# Side-chain substitutions in a nanobody against a DUF3343 protein

The target is a DUF3343 domain-containing protein from Tissierellia, and the sequence used here may be just one domain of it. The binder is a 122-residue nanobody.

Target sequence: MNKYIVFHSTSLVFKSEKIIKDRNIDYKIIPTPKIYDQVYCGVCICIDEGNYNRVKKLLNDNYIEHYTG

Starting nanobody: QVQLQESGGGLVQAGGSLRLSCAASGRTSGIYTMGWFRQAPGKEREFVAAVDLRTGSTYNADSVKGRFTISRDNAKNTVSLQMNSLKPEDTAVYYCAALVYNERTGEFRIYWGQGTQVTVSS

Predicted structure:
Amino acid sequence: MNKYIVFHSTSLVFKSEKIIKDRNIDYKIIPTPKIYDQVYCGVCICIDEGNYNRVKKLLNDNYIEHYTG
Amino acid sequence: QVQLQESGGGLVQAGGSLRLSCAASGRTSGIYTMGWFRQAPGKEREFVAAVDLRTGSTYNADSVKGRFTISRDNAKNTVSLQMNSLKPEDTAVYYCAALVYNERTGEFRIYWGQGTQVTVSS
Repeated sequence: MNKYIVFHSTSLVFKSEKIIKDRNIDYKIIPTPKIYDQVYCGVCICIDEGNYNRVKKLLNDNYIEHYTG
Repeated sequence: QVQLQESGGGLVQAGGSLRLSCAASGRTSGIYTMGWFRQAPGKEREFVAAVDLRTGSTYNADSVKGRFTISRDNAKNTVSLQMNSLKPEDTAVYYCAALVYNERTGEFRIYWGQGTQVTVSS
């Protein structure tokens, strides 16, 4: 079910959350699991698997740097 | 629950300055980041600036770089936005936002203020 989008900074979490929420896509904001040590912000967005590709496309279209694991 | 109260909005001539403040109250111990968004009439709400309260790192939108400075005021869960060299395009309702961790659920939530109007006249 859960897919994670991680960011370098919490400002990118703010920007991403707004885009996702505006599209009425369900999400959670959670601490980044320790297994994902590629990104240093420590806060990530959790998306249902069925919305994952849609969200990645939205973030790319809005030039929001992010990482997936 | 976290409540955010903005202040400092108003009318200013182009080229002028304003300082916005946002005070957080309630369960403030979990606040990770505070920042500002703005919404001009007929436009989507857009990111302006944020400060990570754990590290002190700040982030500005490109449209305000060099003109706006976000800072944390010590000891009070208050952030300020110093807005210099104001342009008519900066006219908007400015909203404070906070990213807050809830230790009971293990999740973050974003809280919003009610907004403060900034109007920059020619």

The site combines a helix, carrying target Thr10, Ser11, Phe14, Glu17 and Lys18, with a strand running from Lys28 to Pro31 and with nearby Cys41 and Val43. Residues are numbered sequentially along each chain, not by an antibody scheme.

All structures and binding effects here are computed, not measured. Each variant is built on and compared with the incumbent, the best design so far.

## I110T

Binder Ile110, in CDR3, packs against target Phe14, Glu17 and Ile29. There is reason to expect that I110T makes binding weaker. Threonine keeps Phe14 and hydrogen-bonds to Glu17 but loses Ile29, while binder Arg54 loses its hydrogen bond to the target Cys41 backbone. The new polar contact apparently cannot repay these losses.

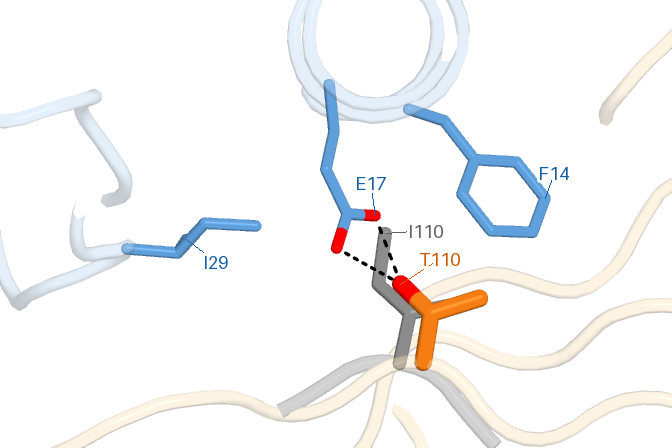
I110T beside target Phe14, Glu17 and Ile29, with the old side chain gray, the new one orange and target residues blue. Each close-up shows one of several predicted models, with close polar atoms joined by dashes; the text counts only contacts that most of the models share.

## G106V

Binder Gly106, in CDR3, only grazes target Ile30 and Pro31. With G106V, the predicted hold on the target tightens. Valine packs on Pro31, probably burying nonpolar surface that glycine cannot cover. This variant becomes the incumbent.

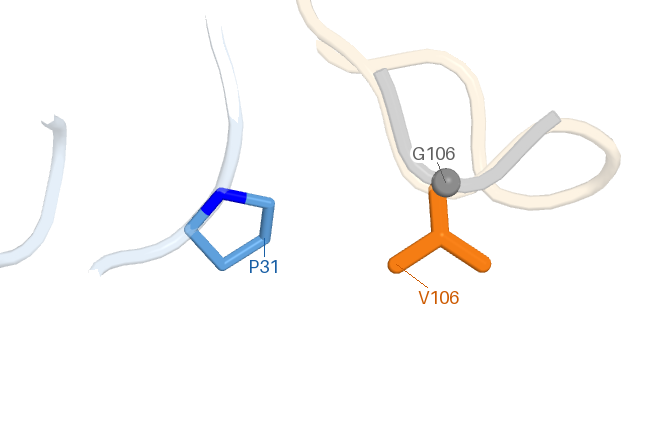
G106V beside target Pro31.

## G35R

Binder Gly35, in CDR1, makes slight contact with target Phe14. The G35R variant is predicted to be a much weaker binder than the incumbent. No reliable pose emerges, which suggests there is no room here for a long, charged side chain.

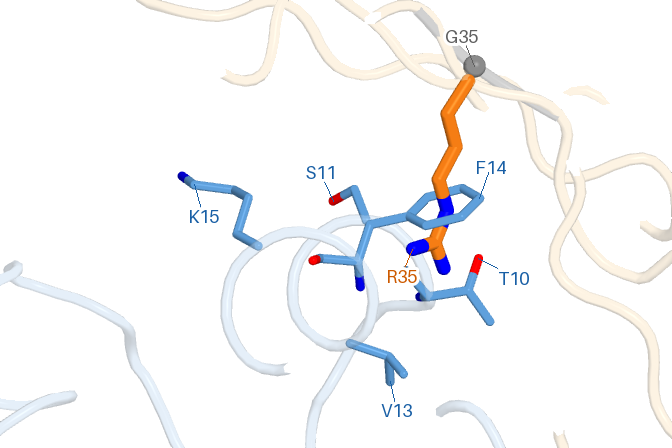
G35R laid onto the earlier pose, with target Thr10, Ser11, Val13, Phe14 and Lys15.

## G35I

Isoleucine now replaces the same glycine at the edge of target Phe14. Computed affinity after G35I stands far below that of the incumbent. The nanobody adopts a different pose, in which Ile35 merely brushes target Val43. Since charged and nonpolar replacements both fare badly, bulk is the likely problem.

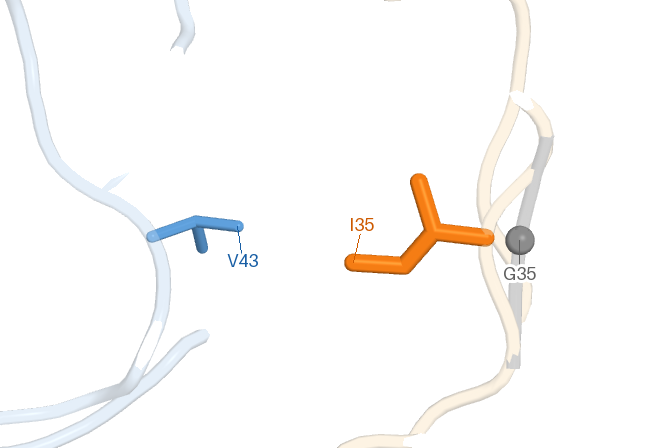
G35I with target Val43, the old binder laid onto the new pose.

## V106S

Binder Val106 rests on target Pro31. There is reason to expect that V106S weakens binding. Serine, like the original glycine, only skims Ile30 and Pro31, supporting the idea that valine contributes through nonpolar packing.

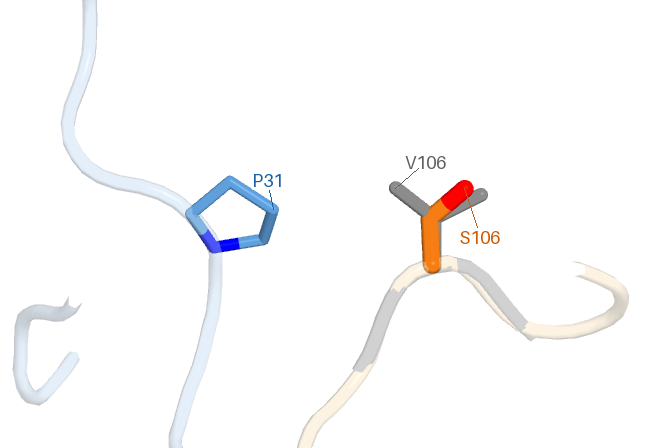
V106S beside target Pro31.

## R54N

Binder Arg54, in CDR2, donates a hydrogen bond to the backbone of target Cys41. With R54N, the modelled hold on the target loosens. Asparagine makes no lasting contact. It can also donate hydrogen bonds, but is probably too short to span the gap.

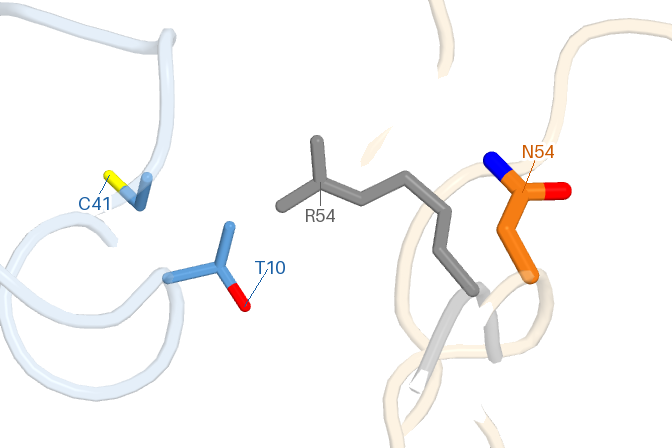
R54N with target Thr10 and Cys41.

## Y59K

Binder Tyr59, in CDR2, lies against target Ser9 and Ser11. The Y59K variant is expected to bind far more weakly than the incumbent. Lysine hardly reaches Ser9. Elsewhere, binder Tyr32 leaves target Val43, binder Ala50 leaves target Phe14, and the Arg54 hydrogen bond disappears. The flat ring may help seat the nanobody in a way a flexible chain cannot.

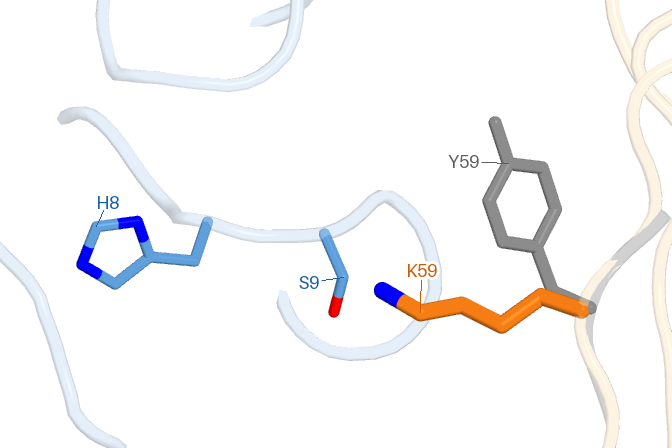
Y59K with target His8 and Ser9, the old binder laid onto the new pose.

## F108Y

Binder Phe108, in CDR3, packs on target Ile29, Ile30, Pro31 and Val43, and forms a backbone-to-backbone hydrogen bond with Ile29. Predicted affinity after F108Y stands below that of the incumbent. Tyrosine keeps all these contacts, although the Arg54 bond is lost. Its hydroxyl may sit poorly in this nonpolar patch, but the local contacts do not settle the cause.

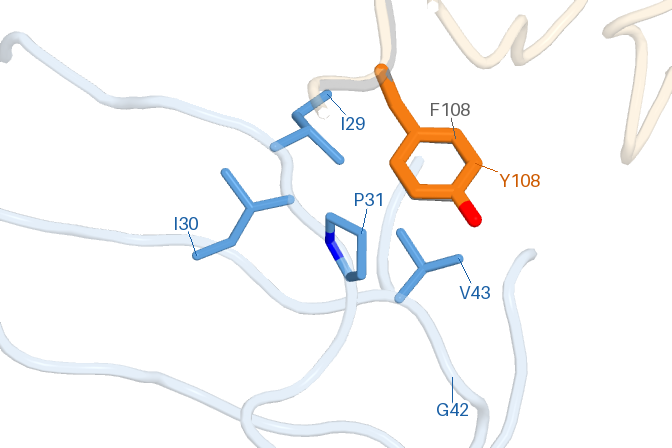
F108Y with target Ile29, Ile30, Pro31, Gly42 and Val43.

## Y101V

Binder Tyr101, in CDR3, packs against target Pro31. There is reason to expect that Y101V makes binding much weaker. Valine has no stable target contact, the Arg54 bond goes, and binder Ala97 loses its packing on target Phe14. Aromatic rings stack well on proline, and valine probably lacks the reach to do the same job.

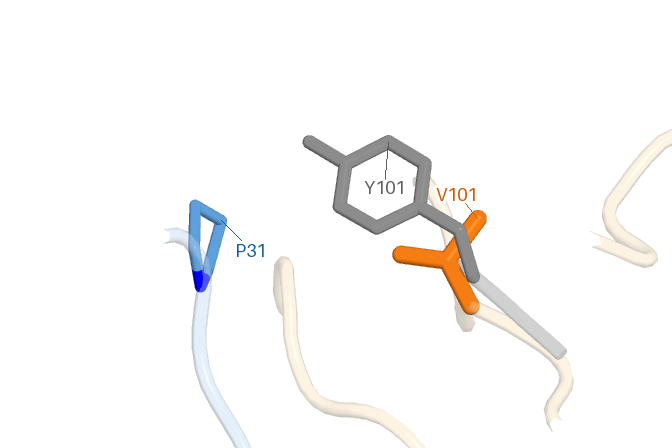
Y101V beside target Pro31.

## E107D

Binder Glu107, in CDR3, packs on target Lys28 and forms a salt bridge with it. With E107D, the computed hold loosens sharply. Aspartate loses Lys28 and only brushes Ile29 and Ile30. The charge is the same, so the side chain, shorter by one methylene, most likely falls short of its partner.

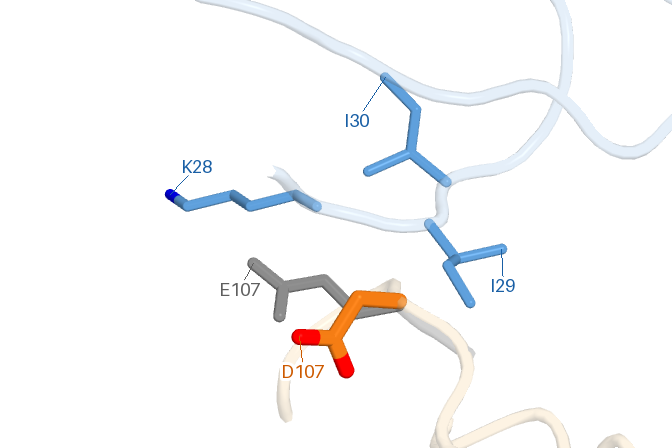
E107D with target Lys28, Ile29 and Ile30.

## F108L

Leucine now replaces binder Phe108, which covers target Ile29, Ile30, Pro31 and Val43. The F108L variant is predicted to be a far weaker binder than the incumbent. Leucine retains those partners and the backbone bond, but the Arg54 bond is lost and binder Leu99 leaves target Thr10. As tyrosine costs less, a broad ring may be needed to fill this space and position its neighbours.

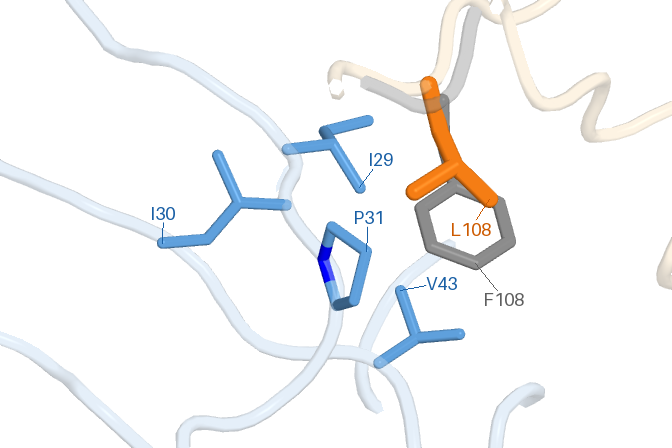
F108L with target Ile29, Ile30, Pro31 and Val43.

## L99F

Binder Leu99, in CDR3, packs among target Thr10, Phe14 and Ile29. Modelled affinity after L99F stands far below that of the incumbent. The pose changes, leaving phenylalanine on target Gly42 and Val43. The ring is probably too large for the space between helix and strand.

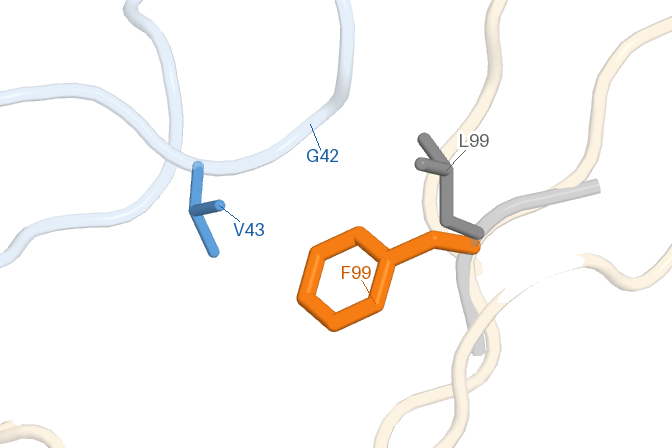
L99F with target Gly42 and Val43, the old binder laid onto the new pose.

## D52N

Binder Asp52, in CDR2, makes only glancing contact with target Thr10. There is reason to expect that D52N greatly weakens binding. Asparagine touches Thr10 just as lightly, while binder Ala50 leaves target Phe14 and the Arg54 bond is lost. The direct contact does not explain the result; perhaps the carboxylate helps shape CDR2.

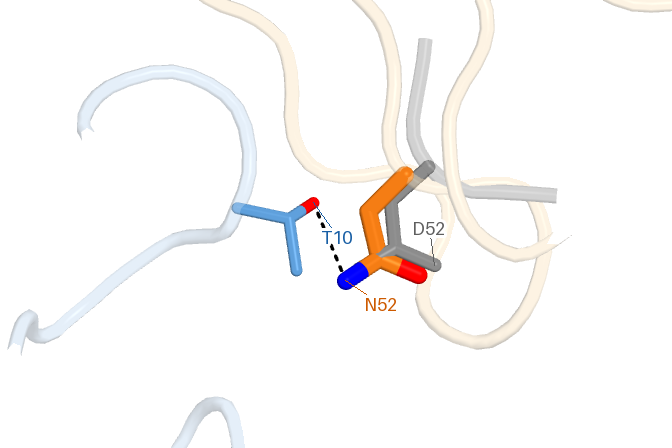
D52N beside target Thr10.

## I110L

Leucine replaces its isomer, binder Ile110, which touches target Phe14, Glu17 and Ile29. With I110L, the predicted hold loosens greatly. Of these partners only Phe14 remains, and the Arg54 bond and the packing of binder Leu99 on target Thr10 also go. Shape seems to matter: threonine, which branches at the beta carbon as isoleucine does, costs less.

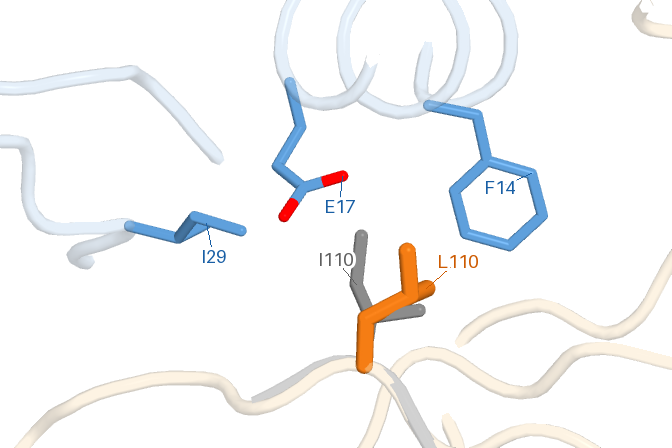
I110L with target Phe14, Glu17 and Ile29.

## T33A

Binder Thr33, in CDR1, hydrogen-bonds to target Thr10 and packs on Thr10 and Phe14. The T33A variant is predicted to be a stronger binder than the incumbent. Alanine gives up the hydrogen bond but still packs on both residues, so a smaller side chain may let the helix settle more comfortably. The new incumbent carries G106V + T33A.

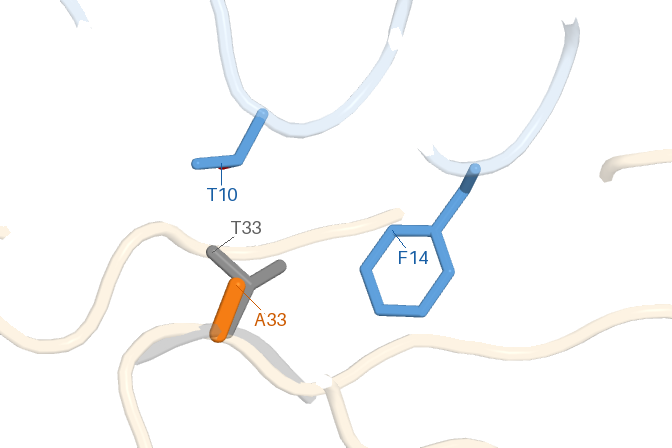
T33A with target Thr10 and Phe14.

## A33V

Binder Ala33 sits against target Thr10 and Phe14. Computed affinity after A33V stands far below that of the incumbent. Valine keeps both partners, but binder Phe37, Phe47 and Ala50 lose target Lys18, Lys15 and Phe14, respectively, and binder Arg45 comes close to the like charge of Lys18. A branched side chain here plausibly levers the helix away from the framework.

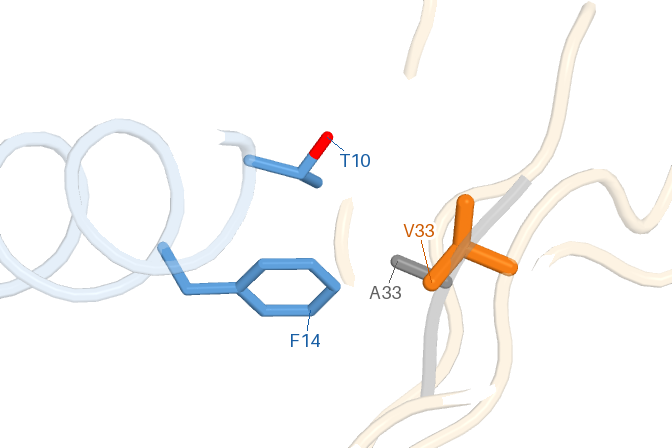
A33V with target Thr10 and Phe14.

## A97Y

Binder Ala97, at the base of CDR3, packs on target Phe14. There is reason to expect that A97Y makes binding much weaker. The variant yields no trustworthy pose. Tyrosine probably claims space that Phe14 needs, much as larger residues seem to at binder position 35.

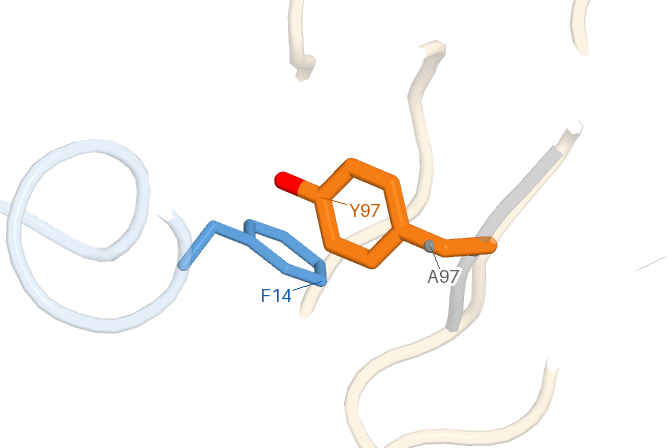
A97Y laid onto the earlier pose, with target Phe14.

## I110L again

The substitution is repeated on the current incumbent, where binder Ile110 still meets target Phe14, Glu17 and Ile29. With I110L, the modelled hold again loosens greatly. Leucine keeps Phe14 and Glu17, and binder Asp52 gains a hydrogen bond to target Thr10, but the Arg54 bond and the packing of binder Phe37 on target Lys18 are lost. Every replacement at position 110 misses Ile29, suggesting that this contact matters.

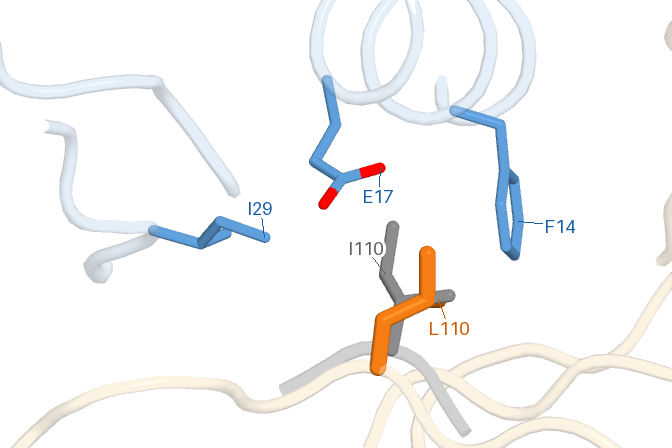
I110L with target Phe14, Glu17 and Ile29.

## A33S

Serine replaces binder Ala33 against target Thr10 and Phe14. The A33S variant is about level with the incumbent in predicted binding, so alanine stays. Serine keeps the packing and restores the hydrogen bond to Thr10, to no evident benefit. Alanine and serine both outdo threonine and valine, which points to a preference for small, unbranched residues.

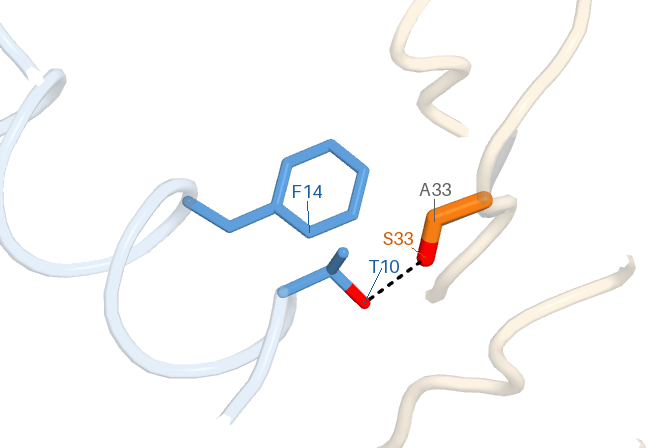
A33S with target Thr10 and Phe14.

## The final design

The best design is G106V + T33A. It is predicted to bind far better than the starting nanobody, and its interface is modelled with confidence.

Final nanobody: QVQLQESGGGLVQAGGSLRLSCAASGRTSGIYAMGWFRQAPGKEREFVAAVDLRTGSTYNADSVKGRFTISRDNAKNTVSLQMNSLKPEDTAVYYCAALVYNERTVEFRIYWGQGTQVTVSS

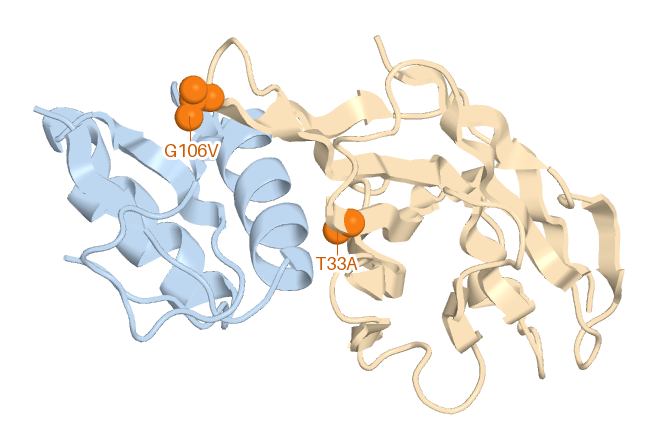
The final complex, with the target pale blue, the binder pale orange and the side chains that differ from the start as orange spheres.

## What this target wants from a binder

Around target Phe14, the predictions favor leaving room: alanine or serine at binder position 33, glycine at 35 and alanine at 97. Binder Leu99 and Ile110 bridge from Phe14 to Ile29, and neither tolerates the changes in size or shape tried.

Along the target strand, they favor nonpolar cover for Pro31 from binder Tyr101, Val106 and Phe108, with the last also bonding to the Ile29 backbone. Polar contacts appear to need length, with binder Glu107 reaching target Lys28 and binder Arg54 reaching the Cys41 backbone. Binder Tyr59, against target Ser9 and Ser11, is best kept, as is binder Asp52 despite its slight contact.

The predictions argue against adding bulk near Phe14, shortening side chains that reach across the interface, and trading nonpolar packing for a hydrogen bond. Even conservative substitutions, such as glutamate to aspartate or isoleucine to leucine, can carry a large predicted cost.